# Mutating a minibinder against a MerR family regulator

The target is a MerR family transcriptional regulator from Methylocystaceae. Its binding site is a mostly helical surface where hydrophobic side chains lie among charged ones.

Target sequence: MTIDRAEMCRRVSVPSLSLQGWIEAGWIHASGGDGVTAFSEMDVARALLIRDLTGPMGVNADGVAVILDLVDQIHGLRQALRGLTLAVAAQDLPVRQRIWAGGARFAGGRGGAARMPAPGRRAHPAE

Starting binder, 65 residues: DDDDDDDEAFRRFKSKHGEATAAALDAIFEFFFGGGDLDDEESRREFRRKRRRFFRHLLLYYDTQ

A model of the two together, with the target as the first chain:
Amino acid sequence: MTIDRAEMCRRVSVPSLSLQGWIEAGWIHASGGDGVTAFSEMDVARALLIRDLTGPMGVNADGVAVILDLVDQIHGLRQALRGLTLAVAAQDLPVRQRIWAGGARFAGGRGGAARMPAPGRRAHPAE
Amino acid sequence: DDDDDDDEAFRRFKSKHGEATAAALDAIFEFFFGGGDLDDEESRREFRRKRRRFFRHLLLYYDTQ
Repeated sequence: MTIDRAEMCRRVSVPSLSLQGWIEAGWIHASGGDGVTAFSEMDVARALLIRDLTGPMGVNADGVAVILDLVDQIHGLRQALRGLTLAVAAQDLPVRQRIWAGGARFAGGRGGAARMPAPGRRAHPAE
Repeated sequence: DDDDDDDEAFRRFKSKHGEATAAALDAIFEFFFGGGDLDDEESRREFRRKRRRFFRHLLLYYDTQ
């Protein structure tokens, strides 16, 4: 399902000029071809956050840019970590043990940079 | 008479997206909004209200990604 610009402005309750400014700032990416703007529900949720940051929360444009970048980076890192964790959990025990041993070697092998404890050893080897 | 649970959105976010993710986002919130004057009750109420709004938006935003 795609949402056009008019619907976006209605859903978020903002003037078209505000939404255009956010697109020009790179805070919201408008997609679509041939002069048809397409937004998703994710874009609506992002716009609602931007509206509150700029309005009642009183964040200036530089602050909004930083917050959005950090929020997106945290989400991306979380998604990558969850994906890796699920892939490891799907492996047989010997493979999981080799992965954890290898990870500890890399983290510990850098001379005092062993600050990455193995995530979740929930499934201790039940041998 | 409301449940007066200003941290519900944060706890829901933490439960759904993990403690580390929630803590990182809370640190961002504290950086931008926690340096204010929290000496009176109105300022503290406004701080909690902003935090609840912030995490409600993050719940929605992360859930739609």

All structures and binding effects described here, however plausible, are computed predictions and have not been measured. Each mutant is compared with the parent sequence, meaning the best design so far.

## F32L

Problem: Binder F32, in helix 2, rests against target G63, V66 and I67. Is F32L predicted to be good or bad for binding?

Solution: Very bad, and the parent sequence stays. The mutant cannot be placed reliably on the target. Leucine is hydrophobic too, but may be too small to cover the patch under the ring.

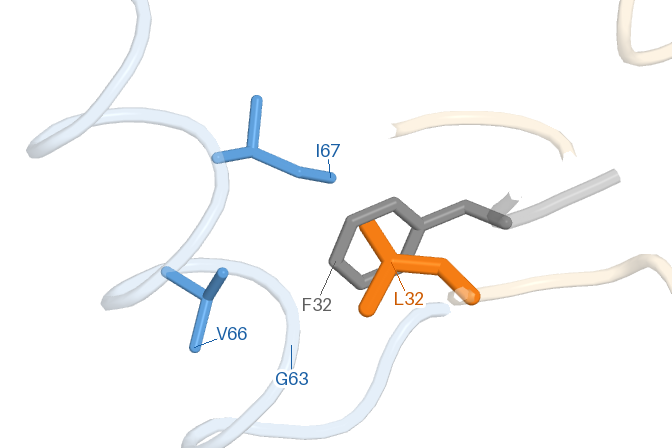
F32L, with the old side chain gray, the new one orange, and target G63, V66 and I67 blue. These views use one predicted model apiece and draw its polar contacts as dashes; only those that persist from model to model count as bonds in the text.

## R53H

Problem: Binder R53, in helix 3, forms a salt bridge with target D52. What consequence does R53H have for binding?

Solution: Predicted binding becomes much weaker, so the mutation is dropped. No dependable complex emerges. Histidine, shorter and mostly neutral, probably leaves target D52 without a positive partner.

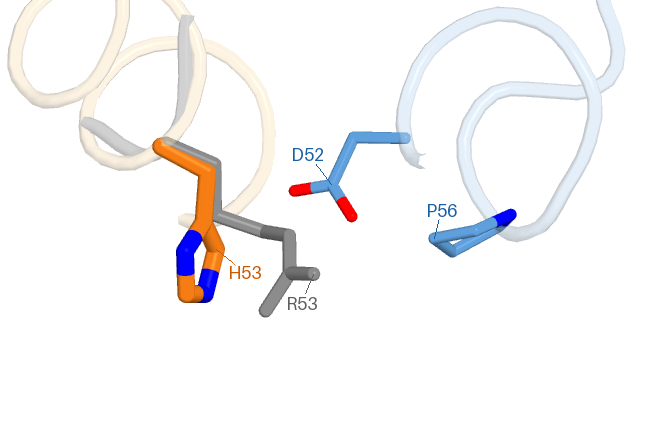
R53H laid onto the parent's pose, with target D52 and P56.

## L25N and F54K

Problem: Binder L25 (helix 2) touches target V71 and I74, while binder F54 (helix 3) meets target M57. What is the binding verdict on L25N with F54K?

Solution: Unfavorable, with far weaker predicted binding, and neither is kept. The binder's position becomes uncertain. Burying polar groups is costly, so either mutation could be responsible.

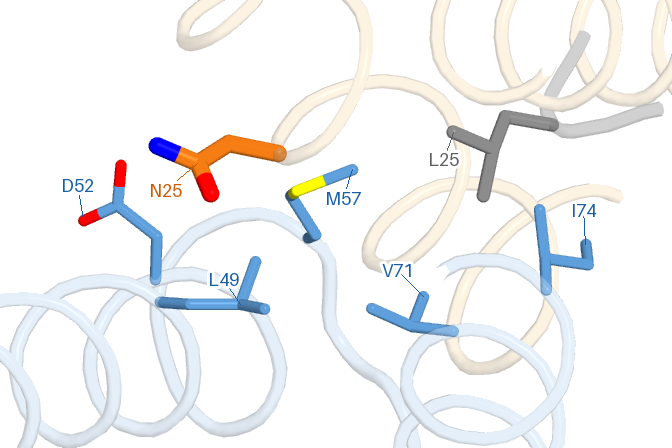
L25N laid onto the parent's pose, with target L49, D52, M57, V71 and I74.

## F32Y and R53K

Problem: Binder F32 covers target G63, V66 and I67, and binder R53 pairs with target D52. Relative to the parent sequence, does the F32Y/R53K mutant bind more tightly or more loosely?

Solution: Much more loosely, by prediction, and it is set aside. Its contacts cannot be trusted. Tyrosine may bury an unpaired hydroxyl, or lysine may miss arginine's salt-bridge geometry.

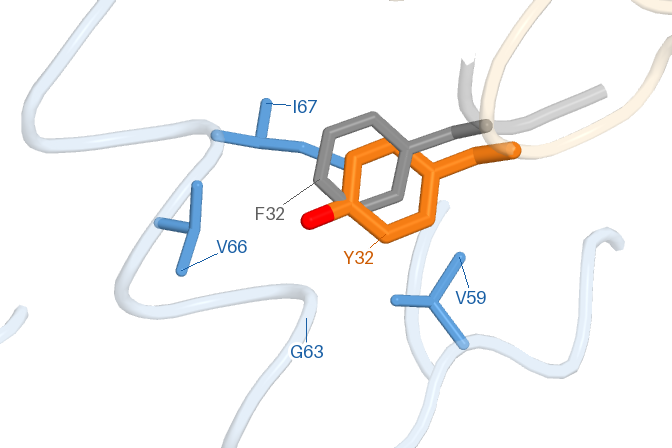
F32Y with target V59, G63, V66 and I67.

## R53W

Problem: R53W puts a large aromatic ring where the binder's arginine pairs with target D52. Does it reduce affinity?

Solution: Yes, predicted affinity decreases, though less drastically than with histidine, and R53 stays. No clear binding arrangement appears. Loss of the charge pair is again a likely cause.

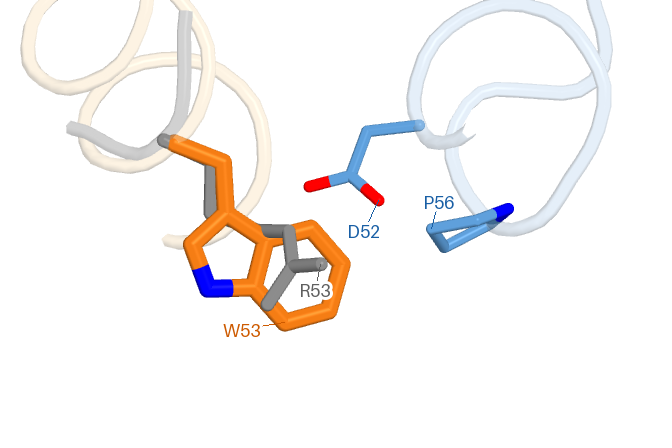
R53W with target D52 and P56.

## R48F

Problem: Binder R48, in helix 3, makes no consistent contact with the target. Is R48F good or bad for binding?

Solution: Good, in the prediction, and R48F joins the parent sequence. Phenylalanine has no lasting target contact either, and binder F29 eases away from target M57. The contacts do not explain the gain.

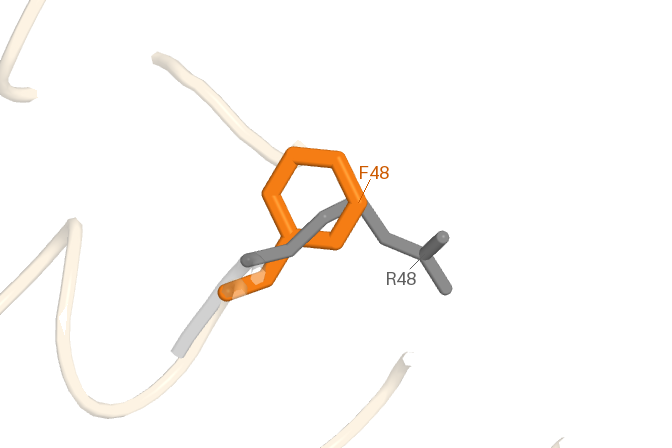
R48F, with no target residue close enough to draw.

## T21W and F29H

Problem: In helix 2, binder T21 lies against target R78, and binder F29 only grazes target M57. What do T21W and F29H together do to binding?

Solution: Modelled binding becomes far weaker, and both are discarded. The mutant finds no convincing placement. Tryptophan may crowd the target helix, or histidine may disturb nonpolar packing.

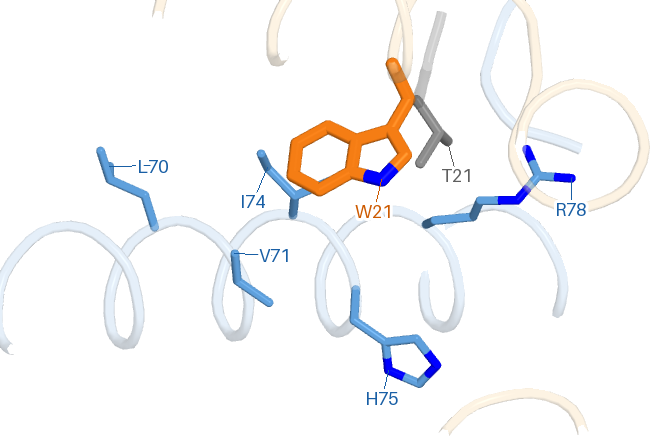
T21W laid onto the parent's pose, with target L70, V71, I74, H75 and R78.

## Y61Q

Problem: Binder Y61, in helix 3, nestles among target M42, A45, R46 and V71 and hydrogen-bonds to target R46 and D72. What is the verdict on Y61Q?

Solution: Unfavorable: much weaker binding is expected, so Y61 remains. The complex is left uncertain. Glutamine can form hydrogen bonds, but probably lacks the reach and broad packing surface that tyrosine offers here.

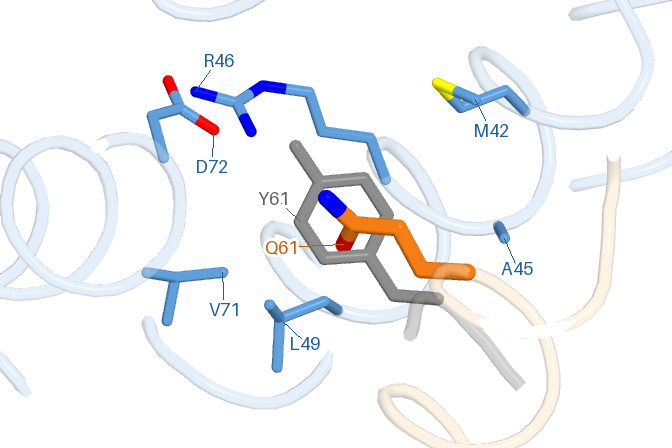
Y61Q with target M42, A45, R46, L49, V71 and D72.

## K16A

Problem: Binder K16, in helix 1, just brushes target R78. Is the K16A mutant a tighter or a looser binder than the parent sequence?

Solution: Neither; predicted affinity is about the same, and the mutation is not adopted. Alanine makes similarly slight contact, suggesting that the lysine side chain contributes little.

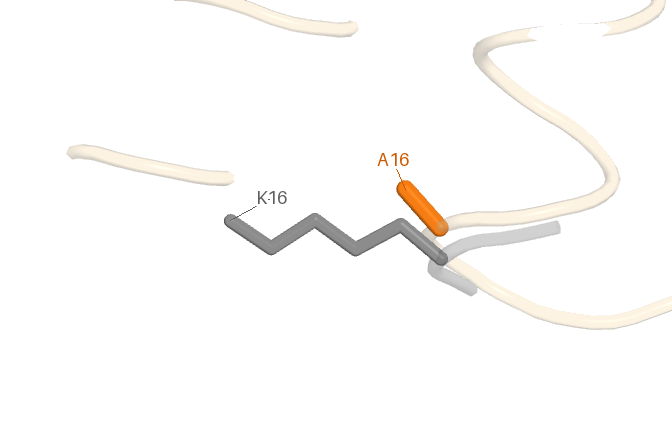
K16A, with no target residue close enough to draw.

## H17F

Problem: Binder H17, in helix 1, makes a backbone hydrogen bond to target R78. Does H17F reduce affinity?

Solution: No, predicted affinity increases, and H17F is carried forward. Phenylalanine keeps the backbone bond and also lies against target R78. Its ring plausibly suits arginine's flat charged group and hydrocarbon stem.

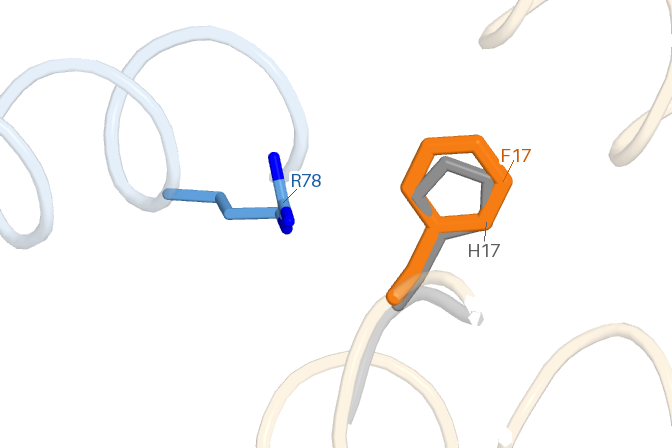
H17F with target R78.

## Y62W

Problem: Binder Y62, in helix 3, presses against target V71 and H75 and hydrogen-bonds to their backbone. Is Y62W good or bad for binding?

Solution: Very bad, as computed, so Y62 stays. Tryptophan touches target V71, I74 and H75 but loses the hydrogen bonds. Binder A24, L25 and T64 also lose contact with target I74, V71 and E41, respectively. The bulkier ring may shift the binder while failing to replace the hydroxyl.

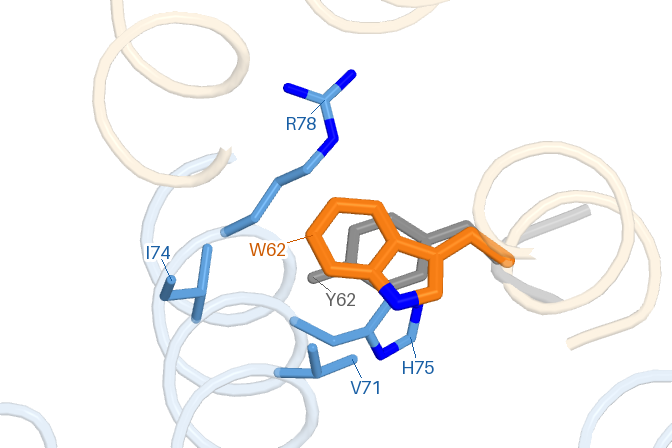
Y62W with target V71, I74, H75 and R78.

## Y61F

Problem: Y61F removes only the hydroxyl from the binder tyrosine that hydrogen-bonds to target R46 and D72. What is the consequence for binding?

Solution: Predicted binding becomes far weaker, and tyrosine is retained. The ring still meets target M42, A45, R46 and V71, but the hydrogen bonds vanish. Binder R53 and T64 also lose packing against target D52 and E41, respectively. Together with Y61Q, this suggests that the position needs both ring and hydroxyl.

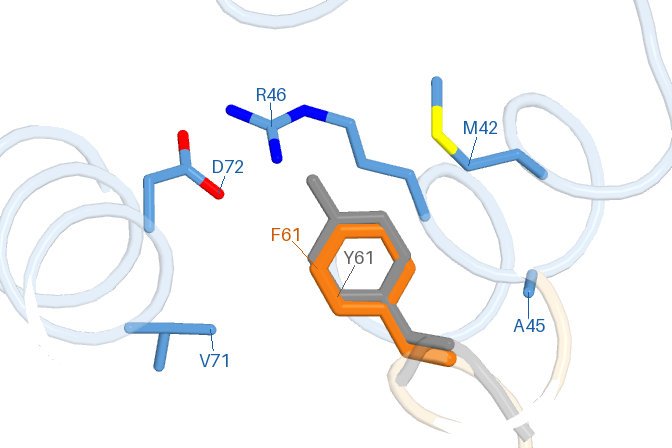
Y61F with target M42, A45, R46, V71 and D72.

## L25W and H57F

Problem: Binder L25 touches target V71 and I74. Binder H57, in helix 3, lies against target L48, L49 and D52, hydrogen-bonding to the aspartate. What is the verdict on L25W with H57F?

Solution: Unfavorable, with a large predicted loss, and the parent sequence stands. No trustworthy pose is found. Tryptophan may be too bulky, and phenylalanine cannot supply histidine's hydrogen bond; either could matter.

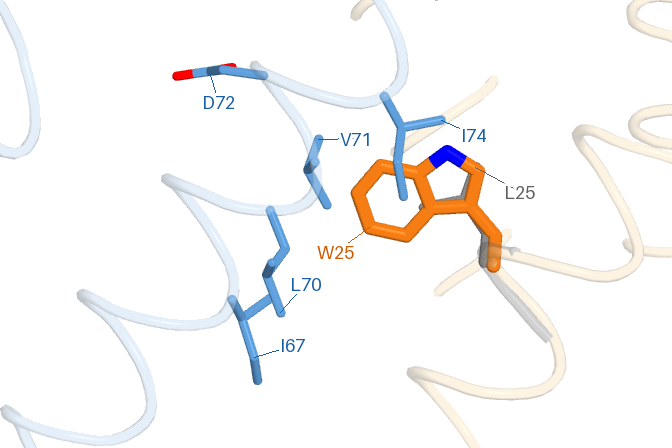
L25W laid onto the parent's pose, with target I67, L70, V71, D72 and I74.

## Y62L

Problem: Binder Y62 holds target V71 and H75 through packing and hydrogen bonds to their backbone. Is the Y62L mutant tighter or looser than the parent sequence?

Solution: Far looser, by prediction, and it is dropped. Its placement is unresolved. Since both a smaller and a larger replacement fare poorly, tyrosine's shape and hydroxyl probably matter more than hydrophobicity alone.

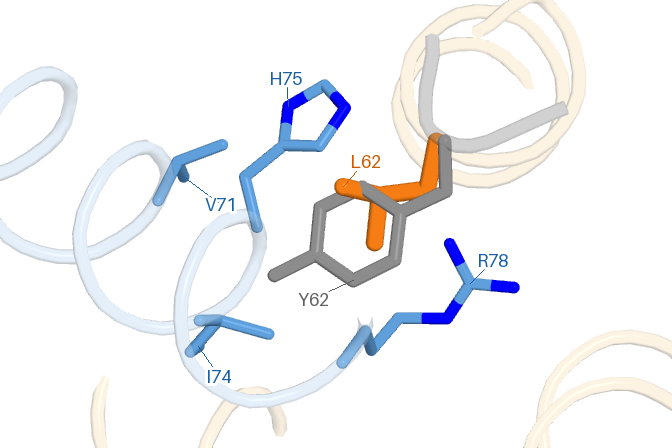
Y62L with target V71, I74, H75 and R78.

## E19L and L58R

Problem: Binder E19 (helix 2) has no regular target contact, while binder L58 (helix 3) touches target V71. Do E19L and L58R together reduce affinity?

Solution: Yes, predicted affinity falls sharply, and neither is kept. The complex cannot be modelled reliably. Arginine's charge on a hydrophobic surface is the likelier cause, although its effect is not isolated.

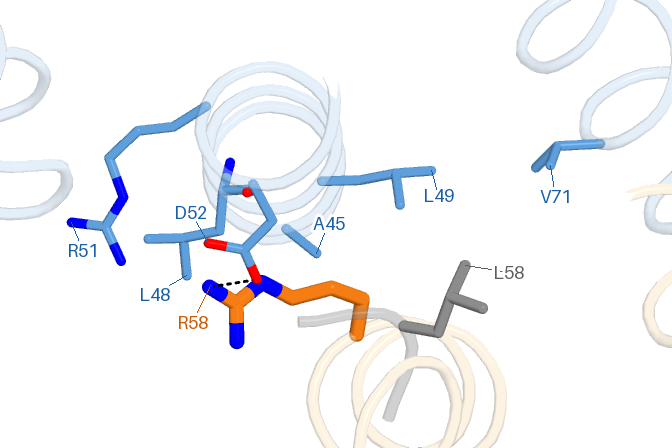
L58R with target A45, L48, L49, R51, D52 and V71.

## G36V and F47Y

Problem: Neither binder G36, in a loop, nor binder F47, in helix 3, consistently touches the target. Is G36V with F47Y good or bad for binding?

Solution: Good, according to the prediction, and both enter the parent sequence. Neither new side chain gains a lasting target contact, so the contacts offer no explanation, and neither mutation can be credited alone.

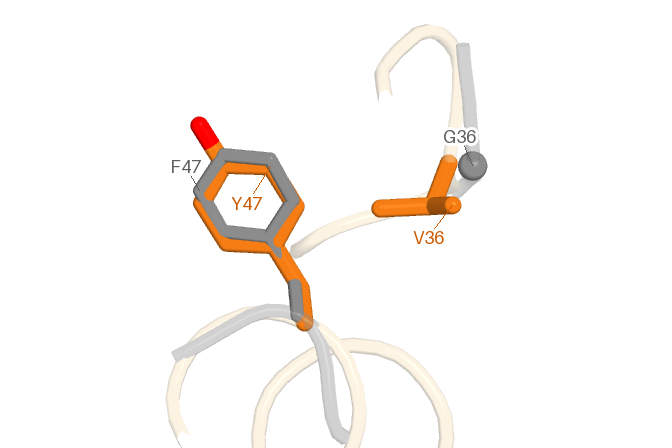
G36V and F47Y, with no target residue close enough to draw.

## F17Q and F33M

Problem: Binder F17 rests on target R78 and makes a backbone hydrogen bond to it. Binder F33, in helix 2, covers target M57 and V59. What consequence do F17Q and F33M have?

Solution: Computed binding becomes much weaker, so both phenylalanines stay. Glutamine hydrogen-bonds to target R78 without packing against it, and methionine keeps only target M57. Contacts also rearrange along helix 2, with binder F32 trading target V66 for V59. Losing either ring may loosen the fit.

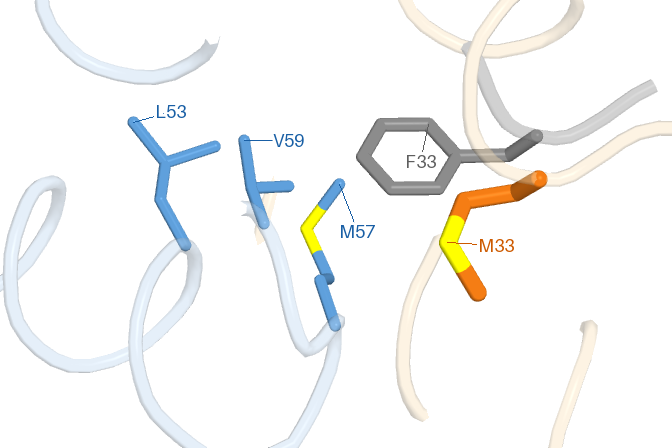
F33M with target L53, M57 and V59.

## R53I and H57R

Problem: Binder R53 forms a salt bridge with target D52, touches target P56 and sits near the like-charged target R51. Binder H57 meets target L48 and L49 and hydrogen-bonds to target D52. What is the verdict on R53I with H57R?

Solution: Favorable: stronger binding is predicted, and both are kept. Binder R57 takes over the salt bridge while lying along target L48 and L49, though it too is near target R51. Binder I53 fits against target D52, P56 and M57. Among other shifts, binder L58 and Y61 gain contact with target L49, while binder L60 leaves target A45.

Moving the charge probably frees position 53 for hydrophobic packing, whereas R53H and R53W supplied no replacement salt bridge. Neither new mutation is tested alone, so the gain belongs to the pair.

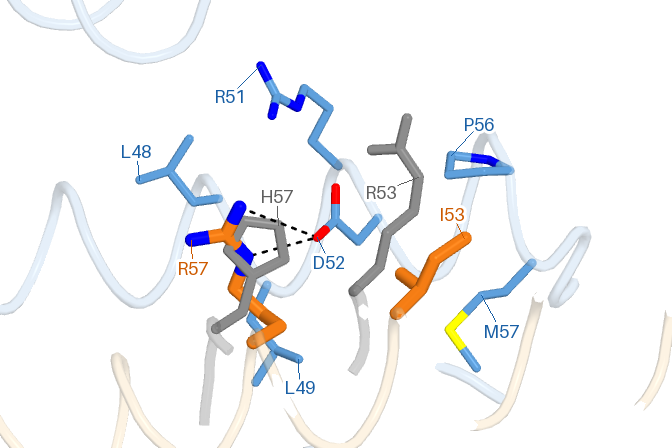
R53I and H57R with target L48, L49, R51, D52, P56 and M57.

## The resulting design

The best design carries H17F, G36V, F47Y, R48F, R53I and H57R. It is predicted to bind far better than the starting binder, with a confidently modelled interface.

Final sequence: DDDDDDDEAFRRFKSKFGEATAAALDAIFEFFFGGVDLDDEESRREYFRKRRIFFRRLLLYYDTQ

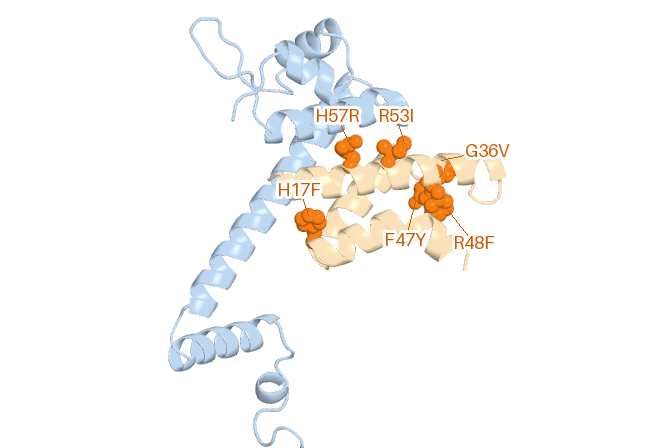
The final complex, with the target pale blue, the binder pale orange, and side chains that differ from the start as orange spheres.

## What this target wants

The predictions favor tyrosine at binder positions 61 and 62, combining ring packing with hydrogen bonds to target R46, D72 and the V71 backbone. They favor phenylalanine at position 17, against target R78, and at position 32, against target V66 and I67. Target D52 appears to want an arginine partner, best supplied here from binder position 57 alongside isoleucine at 53.

Paired mutations suggest, less firmly, keeping leucine at binder positions 25 and 58, facing target I74 and V71, and phenylalanine at 33 and 54, around target M57. Positions outside the interface can also help, for reasons the contacts do not reveal.

The predictions argue against replacing either interface tyrosine, shrinking binder F32 or leaving target D52 without a salt bridge. More tentatively, they also disfavor polar, charged or oversized side chains on the binder's hydrophobic face.